The target is the NYN domain-containing protein from Dehalococcoides mccartyi.

Target sequence: MMSGVLSSTRNVYTKVMVFIDAGYLKSSLESYHMGGIIDYSKIIEKLVNGRQLLRTYYYTAKIEKPPTPLWERLQQEQQRLFSSIAHQPYMEVRLGRLQFTKDGEAHQKGVDVLIAIDMLRFAIKHNYDTAILLSGDGDFADIIRMVKDEGRLVEIATFDGSKSFALQSSCDVCTEITKEWLKDCHK

Starting nanobody, numbered sequentially along the chain: DVQLVESGGGLVQPGGSLRLSCAASGRLDFYDVIGWFRQAPGKAREFVVAIVNNVILKDAVSLEGRFTISRDNAKNTVYLQINSLRPEDTAVYYCASLDLLKTPNYNDPRAYDYWGQGTLVTVSS

Computed backbone of the complex, before any changes:
Amino acid sequence: MMSGVLSSTRNVYTKVMVFIDAGYLKSSLESYHMGGIIDYSKIIEKLVNGRQLLRTYYYTAKIEKPPTPLWERLQQEQQRLFSSIAHQPYMEVRLGRLQFTKDGEAHQKGVDVLIAIDMLRFAIKHNYDTAILLSGDGDFADIIRMVKDEGRLVEIATFDGSKSFALQSSCDVCTEITKEWLKDCHK
Amino acid sequence: DVQLVESGGGLVQPGGSLRLSCAASGRLDFYDVIGWFRQAPGKAREFVVAIVNNVILKDAVSLEGRFTISRDNAKNTVYLQINSLRPEDTAVYYCASLDLLKTPNYNDPRAYDYWGQGTLVTVSS
Repeated sequence: MMSGVLSSTRNVYTKVMVFIDAGYLKSSLESYHMGGIIDYSKIIEKLVNGRQLLRTYYYTAKIEKPPTPLWERLQQEQQRLFSSIAHQPYMEVRLGRLQFTKDGEAHQKGVDVLIAIDMLRFAIKHNYDTAILLSGDGDFADIIRMVKDEGRLVEIATFDGSKSFALQSSCDVCTEITKEWLKDCHK
Repeated sequence: DVQLVESGGGLVQPGGSLRLSCAASGRLDFYDVIGWFRQAPGKAREFVVAIVNNVILKDAVSLEGRFTISRDNAKNTVYLQINSLRPEDTAVYYCASLDLLKTPNYNDPRAYDYWGQGTLVTVSS
């Protein structure tokens, strides 16, 4: 892309924030049999494409009220993991919570809400020019339209086989992450 | 969608030791349980021990601490160290994986989604 023609998508002064649904990224890479071999920072660098990365937000769920000693031990291990991620440059961890059913199943709660709230509130405050959302969930389509109404650009990064028509139709740019796209993102 | 490959089985004498390996095709996630099971001839598949992250999951009092599980995250591999082997330890040993978020039932083989093909351990009499 030559400079200046298609507005701010390739401008080195364009301020970009990246919003990552951690569960979606993990499961998508596992479906490609690429879990553990991909450098997430290279994915982010490639999506940002020479623009000014302000912050990457990584959304996952914390063990808040462990129902058993097993979950208490996992909570301690998880705190170490989050500390390790938080030491990465320009990285922020945002935490929903795990809720446990009576049968002991765990469900992530609040993750999608946190992503949506952060994308919109930062857009309203003009903290970024372009949001890059790494998710395949079509439920984000309405919030994407609201961000665009605030005069910000929205790019979506999705893996093949998990795209939503609603998601694609709402964004300004959709990047499809294929196995070929990932070849230069290895550790 | 994890592929699991066991190795390290073989013929040993009573009192000996073996170290079994379970290599995973991809990175094990924080909530991925790797469990070891064994099946002796004519018997049902029996839970041995499991691990999730760095937390060891025990259920069988009959194993008397002879089975030790560990993982090497760099190699994406889980090990089962079997000490003081006895003829009754003769079995095919399987590793399997389960998503702890999906079910807490790590000692139930029916809860595991992915299985290796097994490695035979024979303890001579």

All structures and binding changes below are computed predictions, not laboratory observations.

## Mutant 1

For Asp29→Leu, Leu101→Phe and Lys102→Trp, the predicted effect on binding is strongly unfavorable. In the starting binder, Asp29 (CDR1) forms a salt bridge with target Lys26. In CDR3, Leu101 rests against target Leu98 and Ala106, while Lys102 grazes target Glu105. The mutant has no reliable placement; lost charge or added aromatic bulk could be responsible.

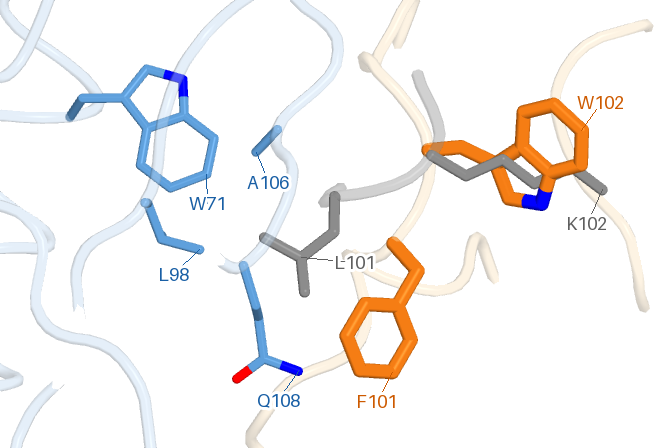
Leu101→Phe and Lys102→Trp overlaid on the earlier pose near target Trp71, Leu98 and Ala106, with old side chains gray, new ones orange and target residues blue. In every panel, a dashed line is a polar contact in that particular model; some don't hold up in repeat predictions, and the text doesn't count them.

## Mutant 2

Phe30→Gly, Leu101→Val and Lys102→Arg seem, in the model, to hurt binding badly. The binder's Phe30 (CDR1) lies against helical target residues Leu74, Glu77 and Gln78. Glycine removes that ring and valine shortens position 101, while arginine keeps the charge at 102. No dependable pose emerges, perhaps because too much nonpolar surface is gone.

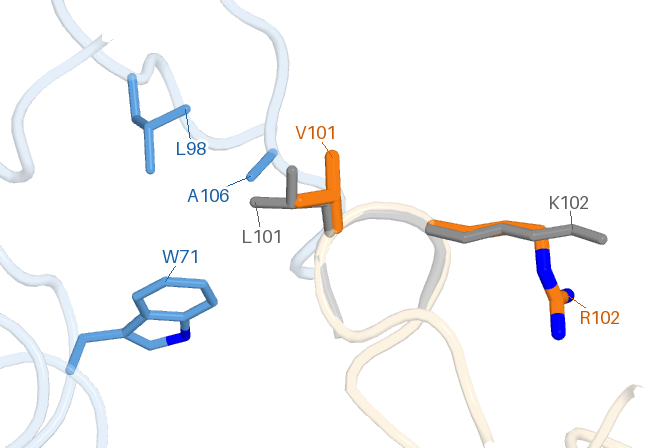
Leu101→Val and Lys102→Arg overlaid on the earlier pose near target Trp71, Leu98 and Ala106.

## Mutant 3

Next is Leu57→Ile, and predicted binding improves. Both side chains at this CDR2 position contact target Leu70, a natural hydrophobic partner. Elsewhere, binder Asp1 gains target His33 and binder Phe30 gains target Leu81, but binder Tyr31 loses target Leu98 and binder Leu101 loses target Ala106. These mixed changes do not clearly explain the gain. Ile57 is carried forward.

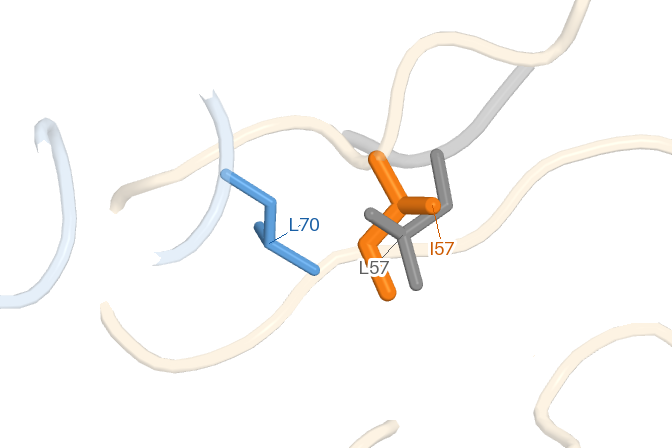
Leu57→Ile beside target Leu70.

## Mutant 4

With Gly26→Tyr, Ile56→Met and Pro104→Ala, the binder's modelled hold loosens. Position 26 (CDR1) trades a faint contact with target Gly36 for one with target Glu30, and position 56 (CDR2) loses its light touch on target Arg73. Pro104 (CDR3) sits against target Gly104, which alanine hardly reaches. The proline ring may suit that exposed loop backbone, though its contribution is not isolated.

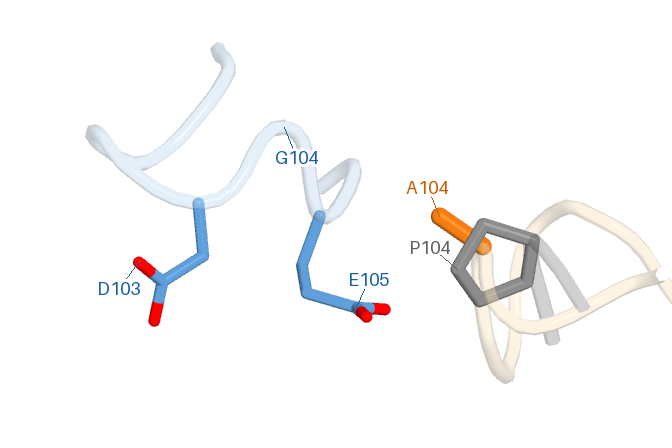
Pro104→Ala near target Asp103, Gly104 and Glu105.

## Mutant 5

Between the running best and the Leu100→Tyr mutant, the predicted better binder is the running best, by far. Leu100 (CDR3) leans on target Trp71, and with tyrosine the model cannot settle on a pose. A larger, hydroxyl-bearing ring probably fits poorly where the aliphatic side chain sat.

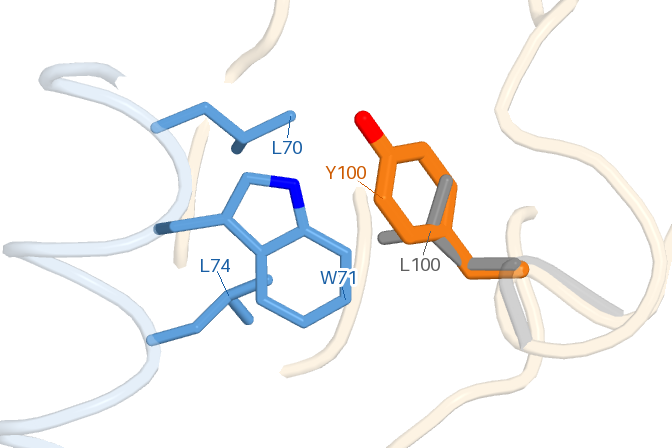
Leu100→Tyr overlaid on the earlier pose near target Leu70, Trp71 and Leu74.

## Mutant 6

For Asp32→Val, Lys102→Thr and Pro104→Lys, the computed effect is very unfavorable. Binder Asp32 has no persistent partner, but in the running best Lys102 forms a salt bridge with target Glu30 and Pro104 meets target Gly104. The mutant's placement is uncertain. Losing the charge pair or the proline ring may matter.

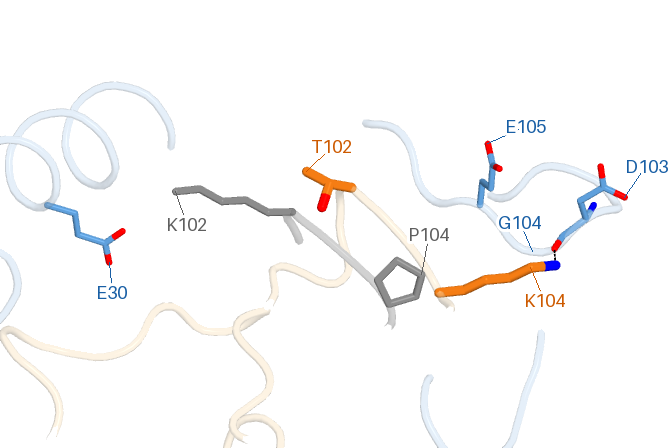
Pro104→Lys and Lys102→Thr near target Glu30, Asp103, Gly104 and Glu105.

## Mutant 7

Gly26→Pro, Leu28→Asp and Asp32→Thr, all in CDR1, appear to help predicted binding. Where glycine only brushed target Gly36, Pro26 contacts target Ile37 and makes a backbone hydrogen bond with target Gly35. Asp28 also reaches that glycine, whereas leucine had no steady partner; position 32 still has none.

Binder Arg27 gains a salt bridge with target Glu30 and a backbone hydrogen bond with target Gly35, and leaves the like-charged target Lys187. Binder Tyr31 regains target Leu98, while binder Asp29 stops packing against target Lys26. A stiffer CDR1 may sit better along this target loop, but the credit is shared, and all three substitutions are kept.

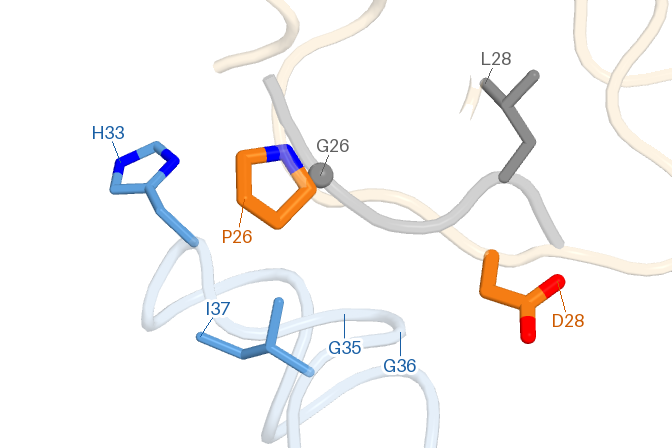
Gly26→Pro and Leu28→Asp near target His33, Gly35, Gly36 and Ile37, with the old binder overlaid on the new pose.

## Mutant 8

The substitution here is Lys58→Asn, and predicted binding holds about level. Neither side chain at this CDR2 position keeps contact with the target, so the charge seems dispensable. The running best stays.

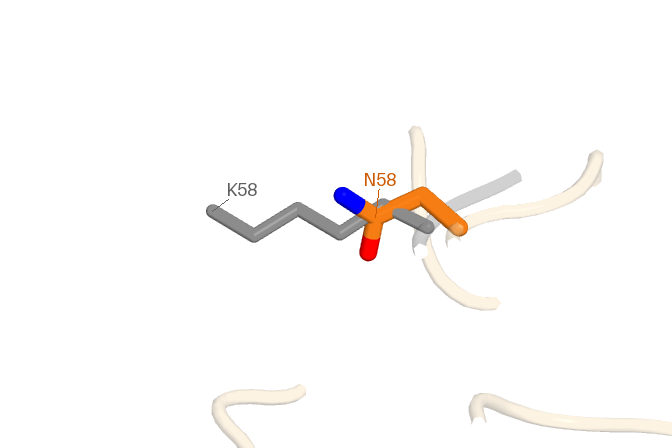
Lys58→Asn, with no target residue close enough to draw.

## Mutant 9

With Asn53→Ala, the modelled hold is essentially unchanged. Asn53 (CDR2) skims target Leu74 and Glu77; alanine skims only the leucine, while neighboring binder Asn54 gains a hydrogen bond to that glutamate. The amide at 53 apparently contributes little. The substitution is not adopted here.

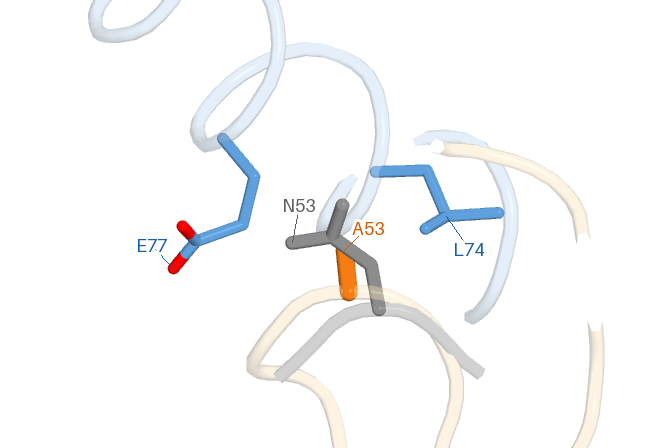
Asn53→Ala near target Leu74 and Glu77.

## Mutant 10

Of the running best and the Asp29→Tyr mutant, the running best is predicted to bind much better. Binder Asp29 now lies near the like-charged target Glu30, so removing its charge might look helpful. Yet tyrosine leaves no trustworthy pose. The contacts do not explain this; aspartate may support the shape of CDR1.

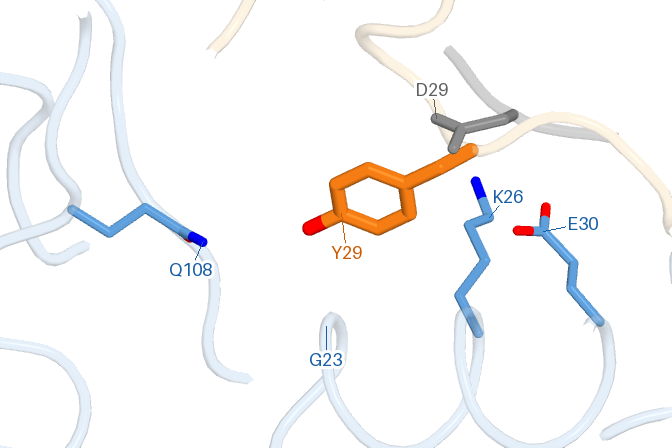
Asp29→Tyr near target Gly23, Lys26, Glu30 and Gln108.

## Mutant 11

For Asn54→Arg, the predicted effect is sharply unfavorable. Asn54 (CDR2) lightly touches target Glu77. Arginine could in principle pair with that acid, but the mutant has no well-defined placement. Its length may be hard to accommodate, or the loop may need asparagine.

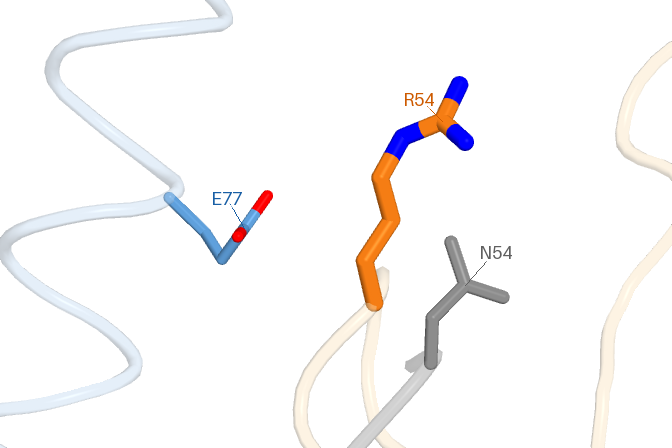
Asn54→Arg beside target Glu77.

## Mutant 12

Arg27→Lys, Phe30→Tyr and Leu101→His seem to hurt computed binding severely. All three binder positions are engaged: Arg27 with target Glu30 and Gly35, Phe30 with target Leu74, Glu77 and Gln78, and Leu101 with target Leu98 and Ala106. Lysine keeps the charge, but the other substitutions add polarity to nonpolar side chains, which may be why no convincing pose remains.

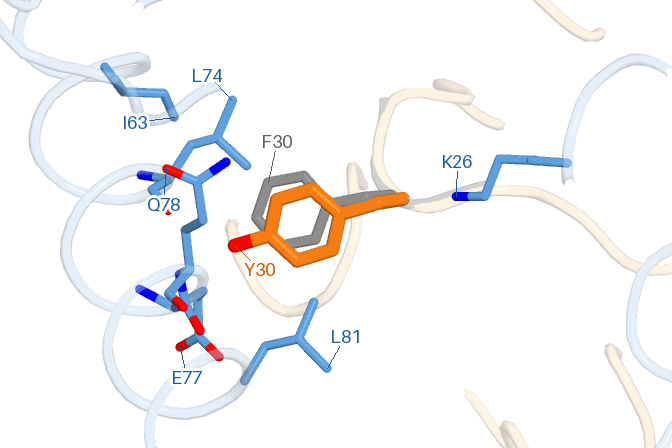
Phe30→Tyr overlaid on the earlier pose near target Leu74, Glu77, Gln78 and Leu81.

## Mutant 13

Next come Phe30→His, Tyr31→Leu and Asn53→Ile, and predicted binding worsens greatly. The binder adopts a different pose. His30 grazes target Leu120, Ile124 and Glu150, Leu31 meets target Ile124, and Ile53 brushes target Met146. Gone are Phe30's helix contacts and Tyr31's contacts with target Trp71, Leu98 and Gln78, suggesting that these rings help anchor the original site.

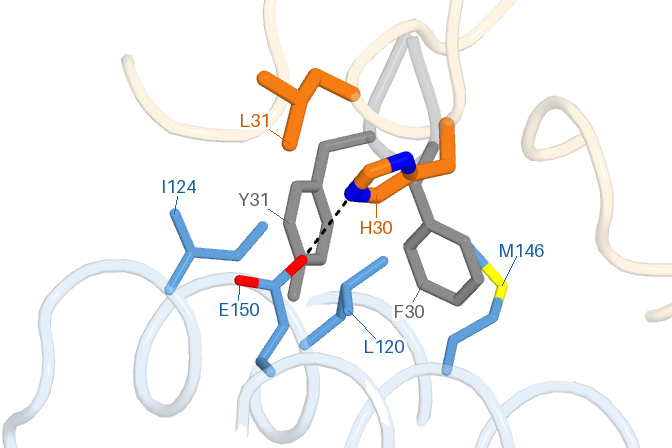
Phe30→His and Tyr31→Leu near target Leu120, Ile124, Met146 and Glu150, with the old binder overlaid on the new pose.

## Mutant 14

With Pro26→Gly, Tyr31→Phe and Leu101→Met, the modelled hold loosens markedly. Binder Phe31 keeps target Trp71 and Leu98 and adds Ile63, but lacks the hydroxyl to bond with target Gln78. Met101 keeps leucine's packing partners but loses the backbone hydrogen bond to target Ala106. Gly26 gives up target Ile37 and the bond to target Gly35, leaving only glancing contacts. Although binder Asn54 gains a hydrogen bond to target Glu77, the lost bonds plausibly outweigh it.

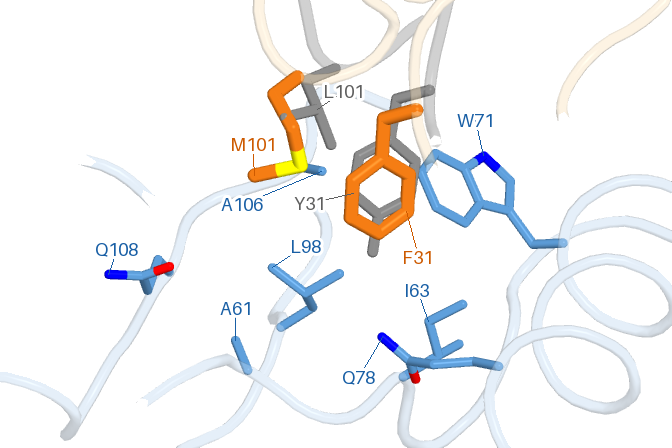
Tyr31→Phe and Leu101→Met near target Ile63, Trp71, Gln78, Leu98 and Ala106.

## Mutant 15

Between the running best and the Phe30→Trp mutant, predictions heavily favor the running best. Phenylalanine fits against target Leu74, Glu77 and Gln78, whereas tryptophan yields no reliable pose. Since this substitution stands alone, it suggests that the site is selective for shape and that aromaticity is not enough.

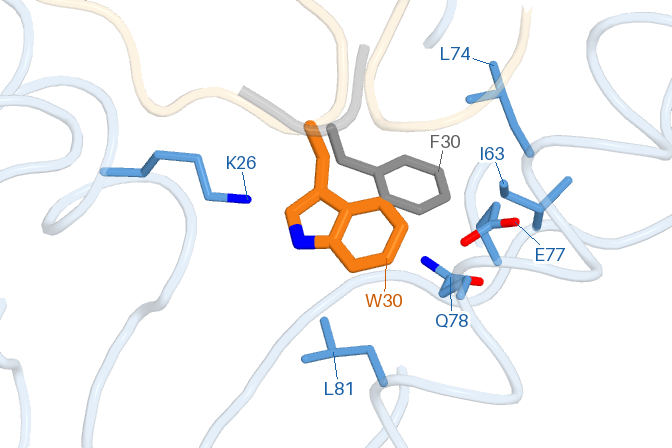
Phe30→Trp near target Leu74, Glu77, Gln78 and Leu81.

## Mutant 16

For Arg27→Thr, Phe30→Leu and Val55→Met, the computed effect is strongly unfavorable. Threonine cannot reproduce binder Arg27's salt bridge with target Glu30, and leucine lacks Phe30's flat ring. Methionine lengthens Val55 (CDR2), which nestles against target Leu70, Arg73 and Leu74. Any of these could account for the unresolved pose.

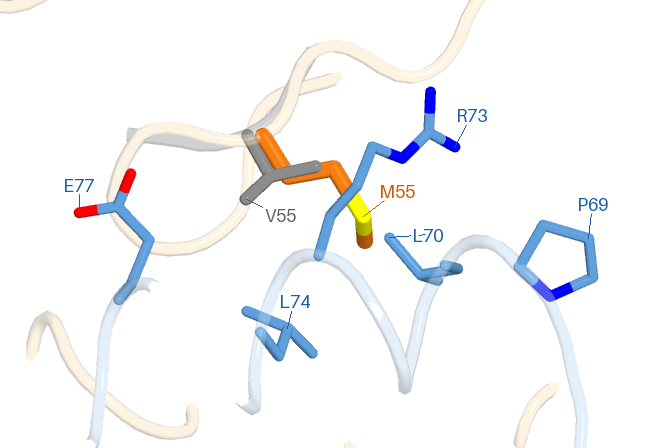
Val55→Met overlaid on the earlier pose near target Leu70, Arg73 and Leu74.

## Mutant 17

Asp29→Ser, Asn53→Ala and Asp108→Asn appear very harmful to predicted binding. The model finds no secure placement. Ala53 was tolerated alone, and binder Asp108 (CDR3) has no lasting target contact. Suspicion falls on losing Asp29, despite its nearness to target Glu30, though an indirect role for Asp108 remains possible.

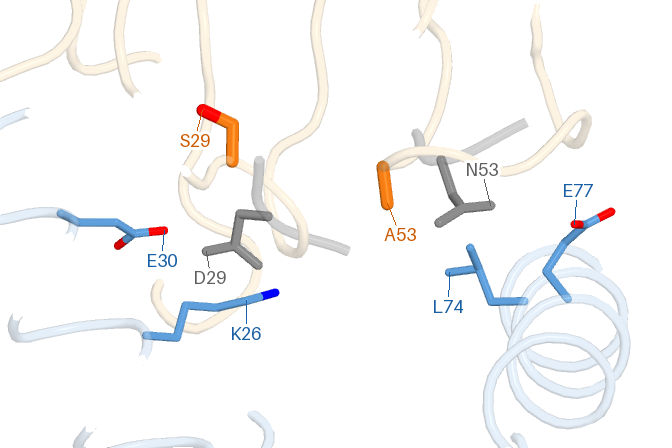
Asn53→Ala and Asp29→Ser overlaid on the earlier pose near target Lys26, Glu30, Leu74 and Glu77.

## Mutant 18

Here the substitutions are Asn53→Ala, Thr103→Asn and Tyr106→His, and predicted binding improves. Ala53 again just touches target Leu74, and binder Asn54 again bonds to target Glu77. In CDR3, position 103 stays without a steady partner, His106 only grazes the target Leu70 that tyrosine lay against, and Leu101 stops packing against target Ala106. The contacts leave the gain unexplained. Ala53 alone was neutral, so the CDR3 substitutions or the combination presumably matter. All three are kept.

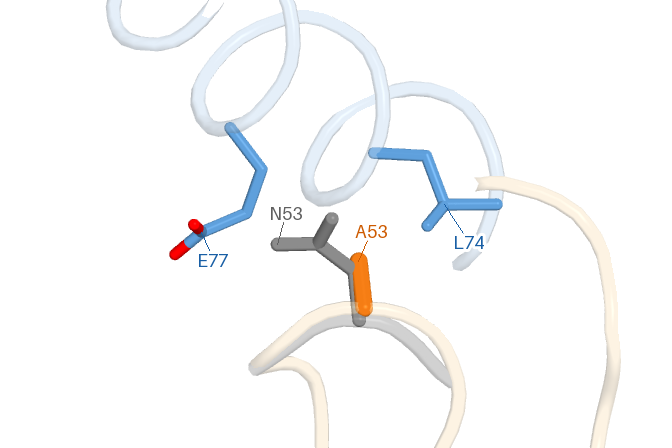
Asn53→Ala near target Leu74 and Glu77.

## What the predictions favor

Mutant 18 is the overall best, carrying Gly26→Pro, Leu28→Asp, Asp32→Thr, Asn53→Ala, Leu57→Ile, Thr103→Asn and Tyr106→His. It is predicted to bind far better than the start, with moderate confidence in its interface.

Final sequence: DVQLVESGGGLVQPGGSLRLSCAASPRDDFYTVIGWFRQAPGKAREFVVAIVANVIIKDAVSLEGRFTISRDNAKNTVYLQINSLRPEDTAVYYCASLDLLKNPNHNDPRAYDYWGQGTLVTVSS

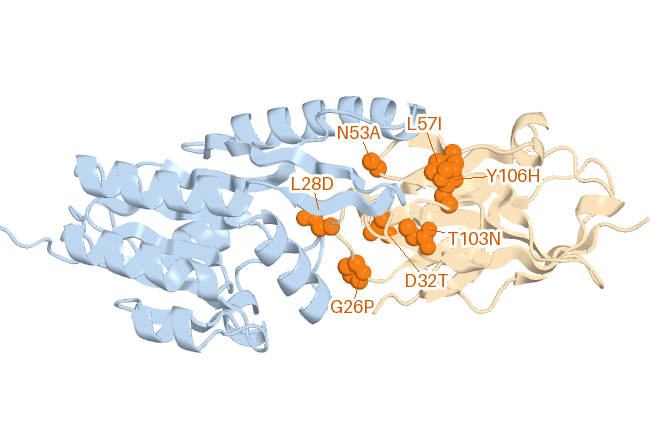
The final complex, with the target pale blue, the binder pale orange and side chains that differ from the start as orange spheres.

Against the target's helical face, the predictions favor two binder rings: Phe30 on Leu74, Glu77, Gln78 and Leu81, and Tyr31 on Trp71 and Leu98, with a hydrogen bond to Gln78. Aliphatic side chains surround them, with binder Val52, Val55 and Ile57 covering target Leu70, Arg73 and Leu74, and binder Leu100 meeting target Trp71. Binder Leu101 contacts target Leu98 and bonds to the backbone of Ala106.

At the edges, they favor proline at binder positions 26 and 104, against target Ile37 and Gly104 respectively. Binder Arg27 supplies a positive charge for target Glu30, while the short polar Asp28 and Asn54 hydrogen-bond to target Tyr40 and Glu77 respectively.

They disfavor larger side chains at binder positions 29, 30, 54 and 100, where single substitutions are each very costly. Every mutant replacing Asp29, Phe30, Tyr31 or Leu101 also fares much worse, although most carry other substitutions too. Binder positions 53 and 58 tolerate the smaller residues tried alone there, and look like safer places to vary.